The site on this SpoIIAA-like protein from Desulfoluna poses a mixed chemical problem. Its largely helical surface sets charged and polar side chains among aromatic rings and exposed backbone, so a binder must cover nonpolar patches without stranding the polar groups beside them. All structures and changes in binding described here are computed, with none measured.

Target sequence: MIDYIIEPEQALILIWNRGETSPRDTIRQLDAMRKDPDYSHDFDTITDITDLKTDFSRQDIVKMAQYSETLPIPKGAKVTRNAIVAPADRTFGTSRMYEQLTNGFVPFKVGVFRDWASALTWIGKNPDALDDLLKAS

Starting binder, an 80-residue miniprotein: SPNEPLTKDEIDWVKALKEVGQQMADARKKLIDGEDLSEEEFEKVKHARRKKKELQGELPKLLPEDNAENRAKQLAEAAQ

Computed backbone of the complex, before any changes:
């Protein structure tokens, strides 16, 4: 299930995908997020899949890459950085597959990391500046 | 005047951009609905994406020198 926080002041979207899911449900929820009034194509993203329980197949990753390639590219859009936080080897590997399938075909760069600190550094954000958001309940 | 009719080239640009936008949107809807894209359908997405980039790069050549920003907004609205 996708949960997200949009932080316009940081030009950043925080995304968690948790539990059992499917490629269809993930795509539907990401598409719904893109219709949020606070959403912007110019915001960087971090997607945490630490608690994702579903084991996506190669075909599932292909569908998610295809969805990303159907997204409209607005004129003058910033080339954003989209980090994936995947501590486990299995999800790190499938995330690298998504990165490779989208590279050169989407208006953003994908990076895959084991932890939030590395992801935030790659995006150019201070991990301490987001500490309250990461601990919020 | 700021509300002059679209030129033939501008009309053709708007039509072409609408077509490629619709092709990408149709594919996106299928994926949202849980359907697979065939190889032919996905090749159409790749082609539409390349054509969109080409059309966007051509836009400055269509615009008047002294009203480019307003005219670009008018064309973008017409292409939705």
């Amino acid at each position: 299930m996708i949960d997200y926080i949009i932080e316009p002041e940081q030009a950043l979207i925080l995304i968690w995908n948790r539990g059992e899911t499917s490629p269809r449900d993930t795509i539907r929820q990401l598409d719904a997020m893109r219709k949020d009034p606070d959403y912007s194509h110019d915001f960087d993203t971090i997607t945490d899949i630490t608690d994702l329980k579903t084991d996506f197949s190669r075909q599932d990753i292909v569908k998610m890459a295809q969805y990303s390639e159907t997204l409209p590219i607005p004129k003058g859009a910033k080339v954003t950085r989209n980090a994936i936080v995947a501590p486990a080897d299995r999800t790190f590997g499938t995330s690298r597959m998504y990165e490779q399938l989208t590279n050169g075909f989407v208006p953003f760069k994908v990076g895959v990391f084991r932890d939030w600190a590395s992801a935030l550094t790659w995006i150019g954000k201070n991990p301490d500046a987001l500490d309250d958001l990461l601990k919020a309940s | 005047s700021p509300n002059e009719p679209l030129t033939k080239d501008e009309i053709d640009w708007v039509k072409a951009l609408k077509e490629v936008g619709q092709q990408m949107a149709d594919a996106r809807k299928k994926l949202i609905d849980g359907e697979d894209l065939s190889e032919e359908e996905f090749e159409k997405v790749k082609h539409a994406r390349r054509k969109k980039k080409e059309l966007q790069g051509e836009l400055p050549k269509l615009l008047p020198e002294d009203n480019a920003e307003n005219r670009a907004k008018q064309l973008a609205e017409a292409a939705q």

Each variant is built from and compared with the incumbent, the best design so far.

## Variant 1: F42L/R49M

In binder helix 2, F42 rests against target Q66 and E69, while R49 hydrogen-bonds to the backbone of target F105. With F42L/R49M, predicted affinity falls sharply. No reliable pose emerges. Methionine cannot replace arginine's hydrogen bond, though losing the ring at 42 may also matter.

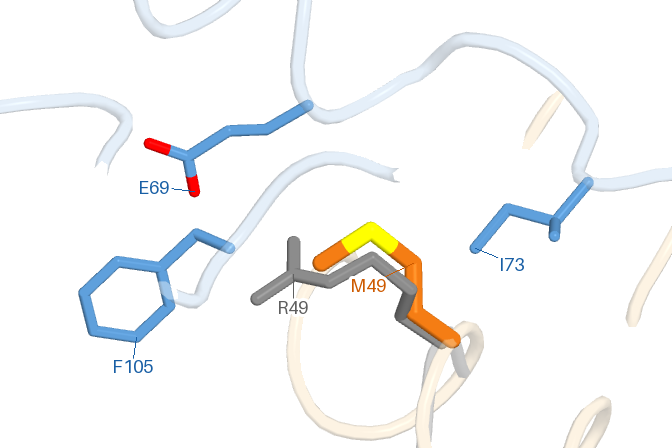
R49M overlaid on the incumbent's pose near target E69, I73 and F105, with the old side chain gray, the new one orange and target residues blue. In every panel, a dashed line is a polar contact in that particular model; some don't hold up in repeat predictions, and the text doesn't count them.

## Variant 2: R49Q/L59M

R49Q/L59M changes the same backbone-binding arginine and a helix 2 leucine with no consistent target contact. The model finds this variant far less likely to bind and cannot place it confidently. Glutamine can donate hydrogen bonds, so its shorter reach or missing charge is the likelier problem.

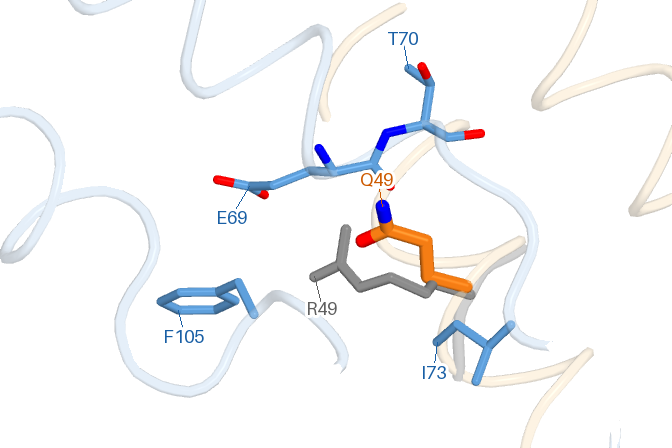
R49Q overlaid on the incumbent's pose near target E69, T70, I73 and F105.

## Variant 3: F42H/A76M

F42H/A76M replaces the ring lying against target Q66 and E69, plus a helix 3 alanine without lasting target contact. Predicted affinity rises, making this the incumbent. Binder H42 keeps both neighbors and hydrogen-bonds to E69, which binder V45 now touches too. M76 only grazes target K75. A polar ring plausibly suits this polar patch, although neither edit is tested alone.

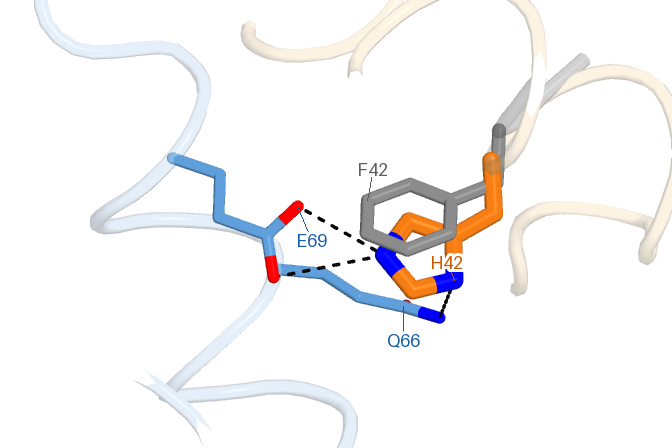
F42H beside target Q66 and E69.

## Variant 4: K46R/R49K

K46R/R49K swaps two basic residues in helix 2. Both touch target F105, and R49 also bonds to its backbone. The variant is more likely to bind, by the model, and both edits carry forward. Binder R46 retains the F105 contact and forms a salt bridge with target E69. K49 lies against E69 and hydrogen-bonds to the backbones of E69 and F105. The swap appears to position both charges better.

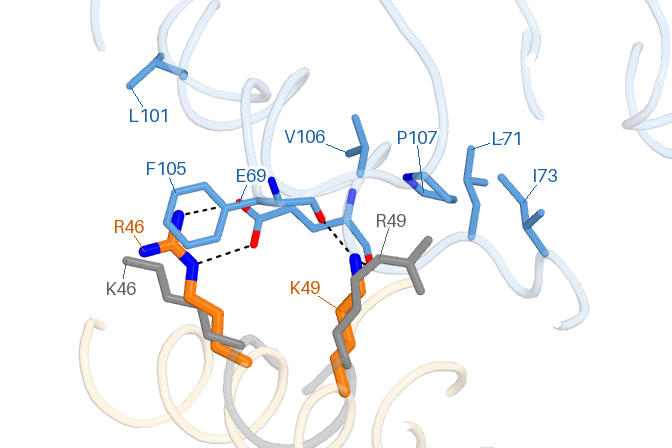
K46R and R49K among target E69, L71, I73, L101, F105, V106 and P107.

## Variant 5: R28H/L37N

Binder R28, in helix 1, lies across target Y67, T70 and P72 and hydrogen-bonds to the T70 backbone. Binder L37, in the following loop, touches target Q66. R28H/L37N brings a steep fall in predicted affinity and no dependable pose. Histidine may be too short for the backbone bond, and asparagine gives up leucine's nonpolar surface.

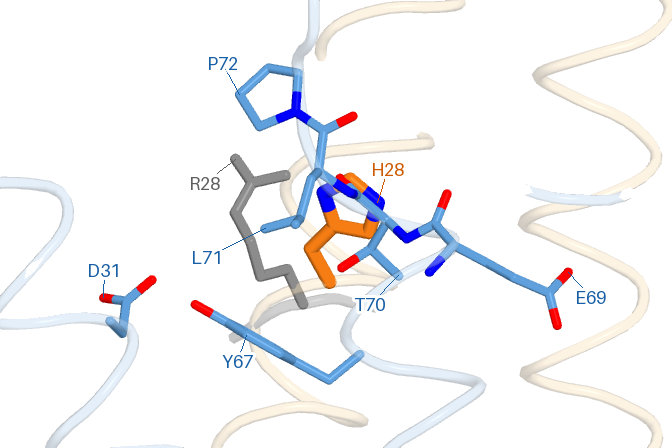
R28H overlaid on the incumbent's pose near target D31, Y67, E69, T70, L71 and P72.

## Variant 6: M24I/I32V

M24I/I32V alters helix 1, where binder M24 meets target T70 and binder I32 meets target D31. Predicted affinity rises, and this variant becomes the incumbent. I24 keeps the T70 contact, while V32 reaches target R28 and Y67 as well as D31. The smaller valine may let the helix settle closer, but the edits share the credit.

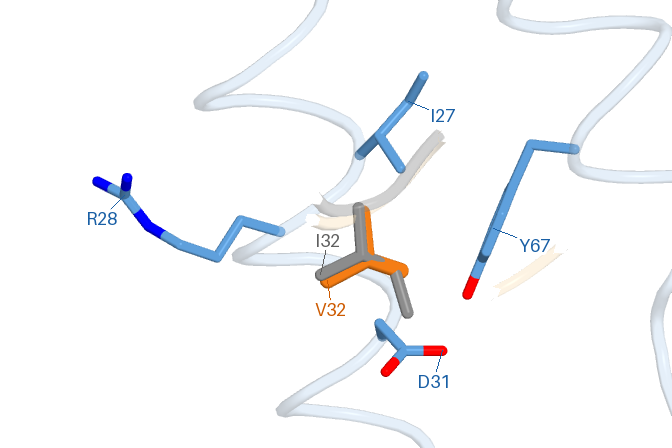
I32V beside target I27, R28, D31 and Y67.

## Variant 7: R46A/K49A

R46A/K49A trims both basic side chains that engage target E69 and F105. Binding becomes far less likely in the model, which settles on no clear pose. Alanine can supply neither the salt bridge nor the side-chain hydrogen bonds, suggesting that the pair anchors helix 2.

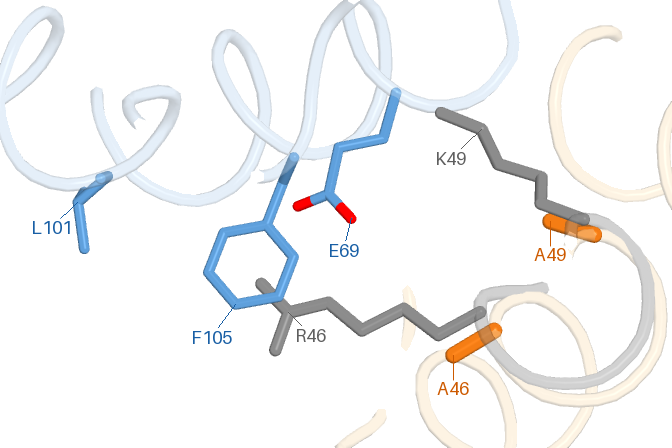
R46A and K49A overlaid on the incumbent's pose near target E69, L101 and F105.

## Variant 8: R28M/D33Y

R28M/D33Y changes the binder arginine spanning target Y67, T70 and P72, and a helix 1 aspartate joined to target R24 by a backbone hydrogen bond. Predicted affinity falls heavily, leaving the pose uncertain. Methionine offers a long nonpolar chain but no donor for the T70 backbone. The bulky tyrosine could also interfere.

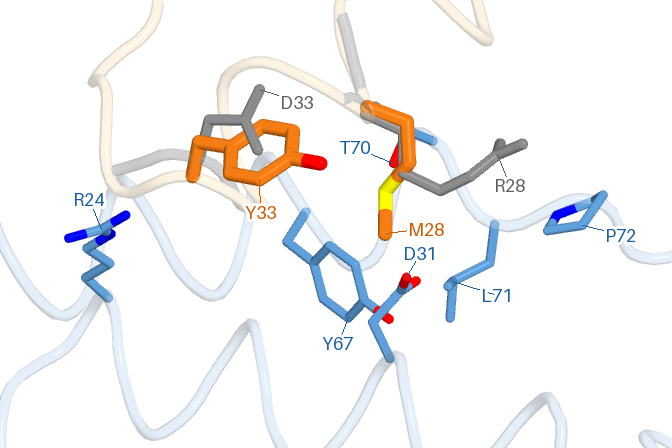
R28M and D33Y overlaid on the incumbent's pose near target R24, D31, Y67, T70, L71 and P72.

## Variant 9: L37S/V45L

Binder L37 touches target Q66, and V45 in helix 2 sits against target T70. L37S/V45L is much less likely to bind, by the model, and has no trustworthy placement. Serine may leave a gap at Q66, or leucine may crowd T70.

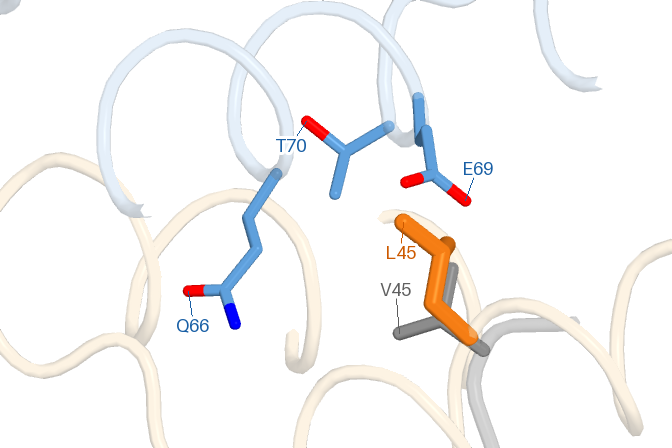
V45L overlaid on the incumbent's pose near target Q66, E69 and T70.

## Variant 10: D33E/K49H

D33E/K49H lengthens the aspartate next to target R24 and replaces the lysine bonded to the target E69 and F105 backbones. Predicted affinity falls, though a pose survives. Binder H49 keeps only the E69 backbone bond, and E33 merely brushes R24. Binder R28, V45 and Q56 also lose contact with target P72, T70 and K75, respectively. Histidine seems unable to bridge as lysine does, but either edit could cause the wider loosening.

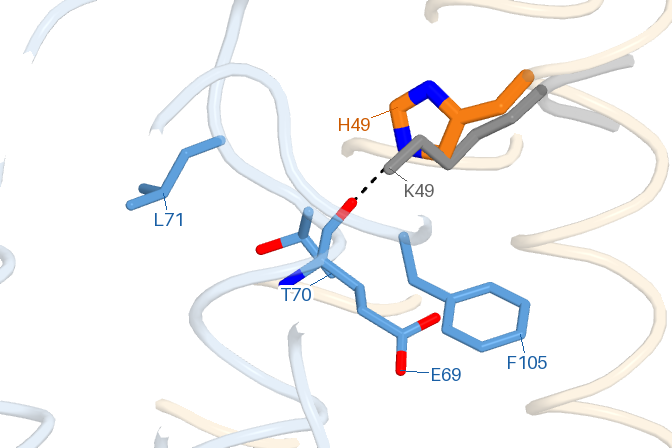
K49H beside target E69, T70, L71 and F105.

## Variant 11: R28L/D36E

R28L/D36E edits the arginine bonded to the target T70 backbone and the loop aspartate that forms a salt bridge with target K63. The model rates binding far less likely and offers no firm pose. Because glutamate preserves the charge, suspicion falls mainly on leucine, which cannot make arginine's hydrogen bond.

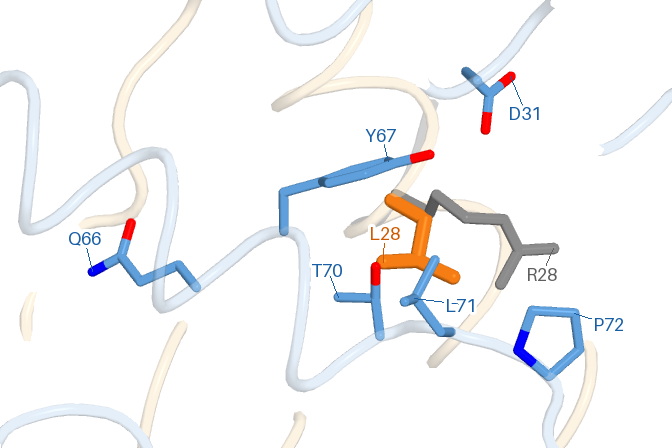
R28L overlaid on the incumbent's pose near target D31, Q66, Y67, T70, L71 and P72.

## Variant 12: A27G/L37E

Binder A27, in helix 1, skims target T70, and L37 rests on target Q66. A large fall in predicted affinity follows A27G/L37E, with the pose unresolved. Glycine may destabilize the helix, while glutamate puts charge into a nonpolar contact.

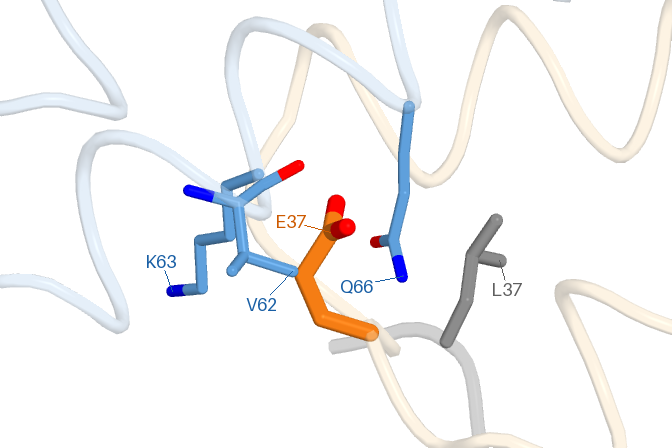
L37E overlaid on the incumbent's pose near target V62, K63 and Q66.

## Variant 13: L37F/R46Q

L37F/R46Q changes the leucine at target Q66 and the arginine paired with target E69 beside F105. Predicted affinity falls a long way, and no convincing pose remains. Neutral glutamine cannot form the salt bridge, and phenylalanine, though hydrophobic, may be the wrong shape.

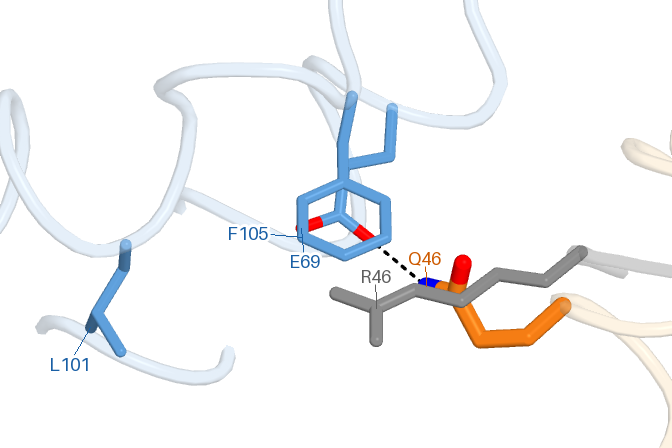
R46Q beside target E69, L101 and F105.

## Variant 14: I24S/V45Y

Binder I24 and V45 meet target T70 from different helices. After I24S/V45Y, the model considers binding much less likely and cannot fix an orientation. Serine removes nonpolar surface and tyrosine adds considerable bulk, either of which could spoil the fit around T70.

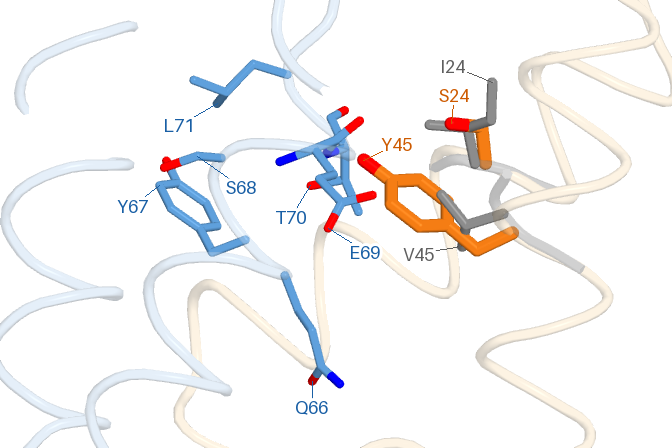
I24S and V45Y overlaid on the incumbent's pose near target Q66, Y67, S68, E69, T70 and L71.

## Variant 15: L37A/R46A

L37A/R46A shortens the side chains that meet target Q66 and the target E69/F105 patch. Predicted affinity falls steeply, with no credible pose. Binder K49 remains but evidently cannot make up for the combined loss of loop packing and salt bridge.

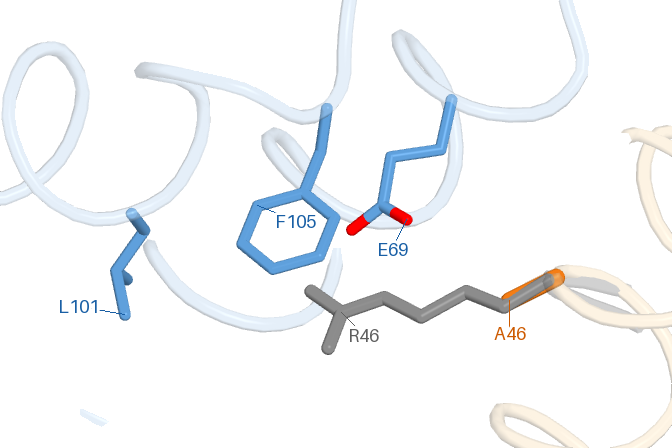
R46A overlaid on the incumbent's pose near target E69, L101 and F105.

## Variant 16: R28E/R46E

R28E/R46E reverses the charges of the binder arginines that engage the target T70 backbone and E69. By the model, the variant is far less likely to bind, and its placement is undetermined. Glutamate cannot donate to a backbone carbonyl, and at 46 it probably repels E69.

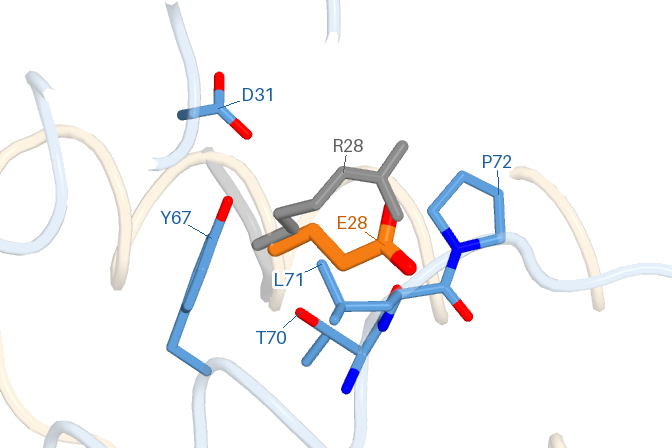
R28E overlaid on the incumbent's pose near target D31, Y67, T70, L71 and P72.

## The resulting design

The best design is variant 6, carrying M24I/I32V/F42H/K46R/R49K/A76M. Its predicted affinity is far above that of the start, and its modelled interface is confident.

Final sequence: SPNEPLTKDEIDWVKALKEVGQQIADARKKLVDGEDLSEEEHEKVRHAKRKKKELQGELPKLLPEDNAENRAKQLMEAAQ

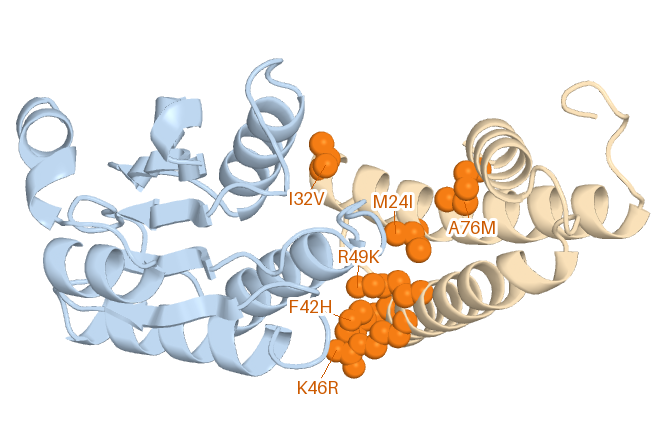
The whole final complex, with the target pale blue, the binder pale orange and side chains that differ from the start as orange spheres.

The predictions favor long, positively charged hydrogen-bond donors at three binder positions: arginine at 28 for the target T70 backbone, arginine at 46 for target E69, and lysine at 49 for the target E69 and F105 backbones. A polar ring, histidine, suits position 42 beside E69, and binder D36 supplies an acidic partner for target K63.

Around these, the model favors aliphatic packing: binder I24 and V45 against target T70, L31 and L37 against target Q66, and V32 against target R28, D31 and Y67. Edits always come in pairs, so individual preferences remain inferences. On that basis, the predictions argue against neutral or acidic residues at binder positions 28, 46 and 49, extra bulk at 45, and replacing the leucine at 37.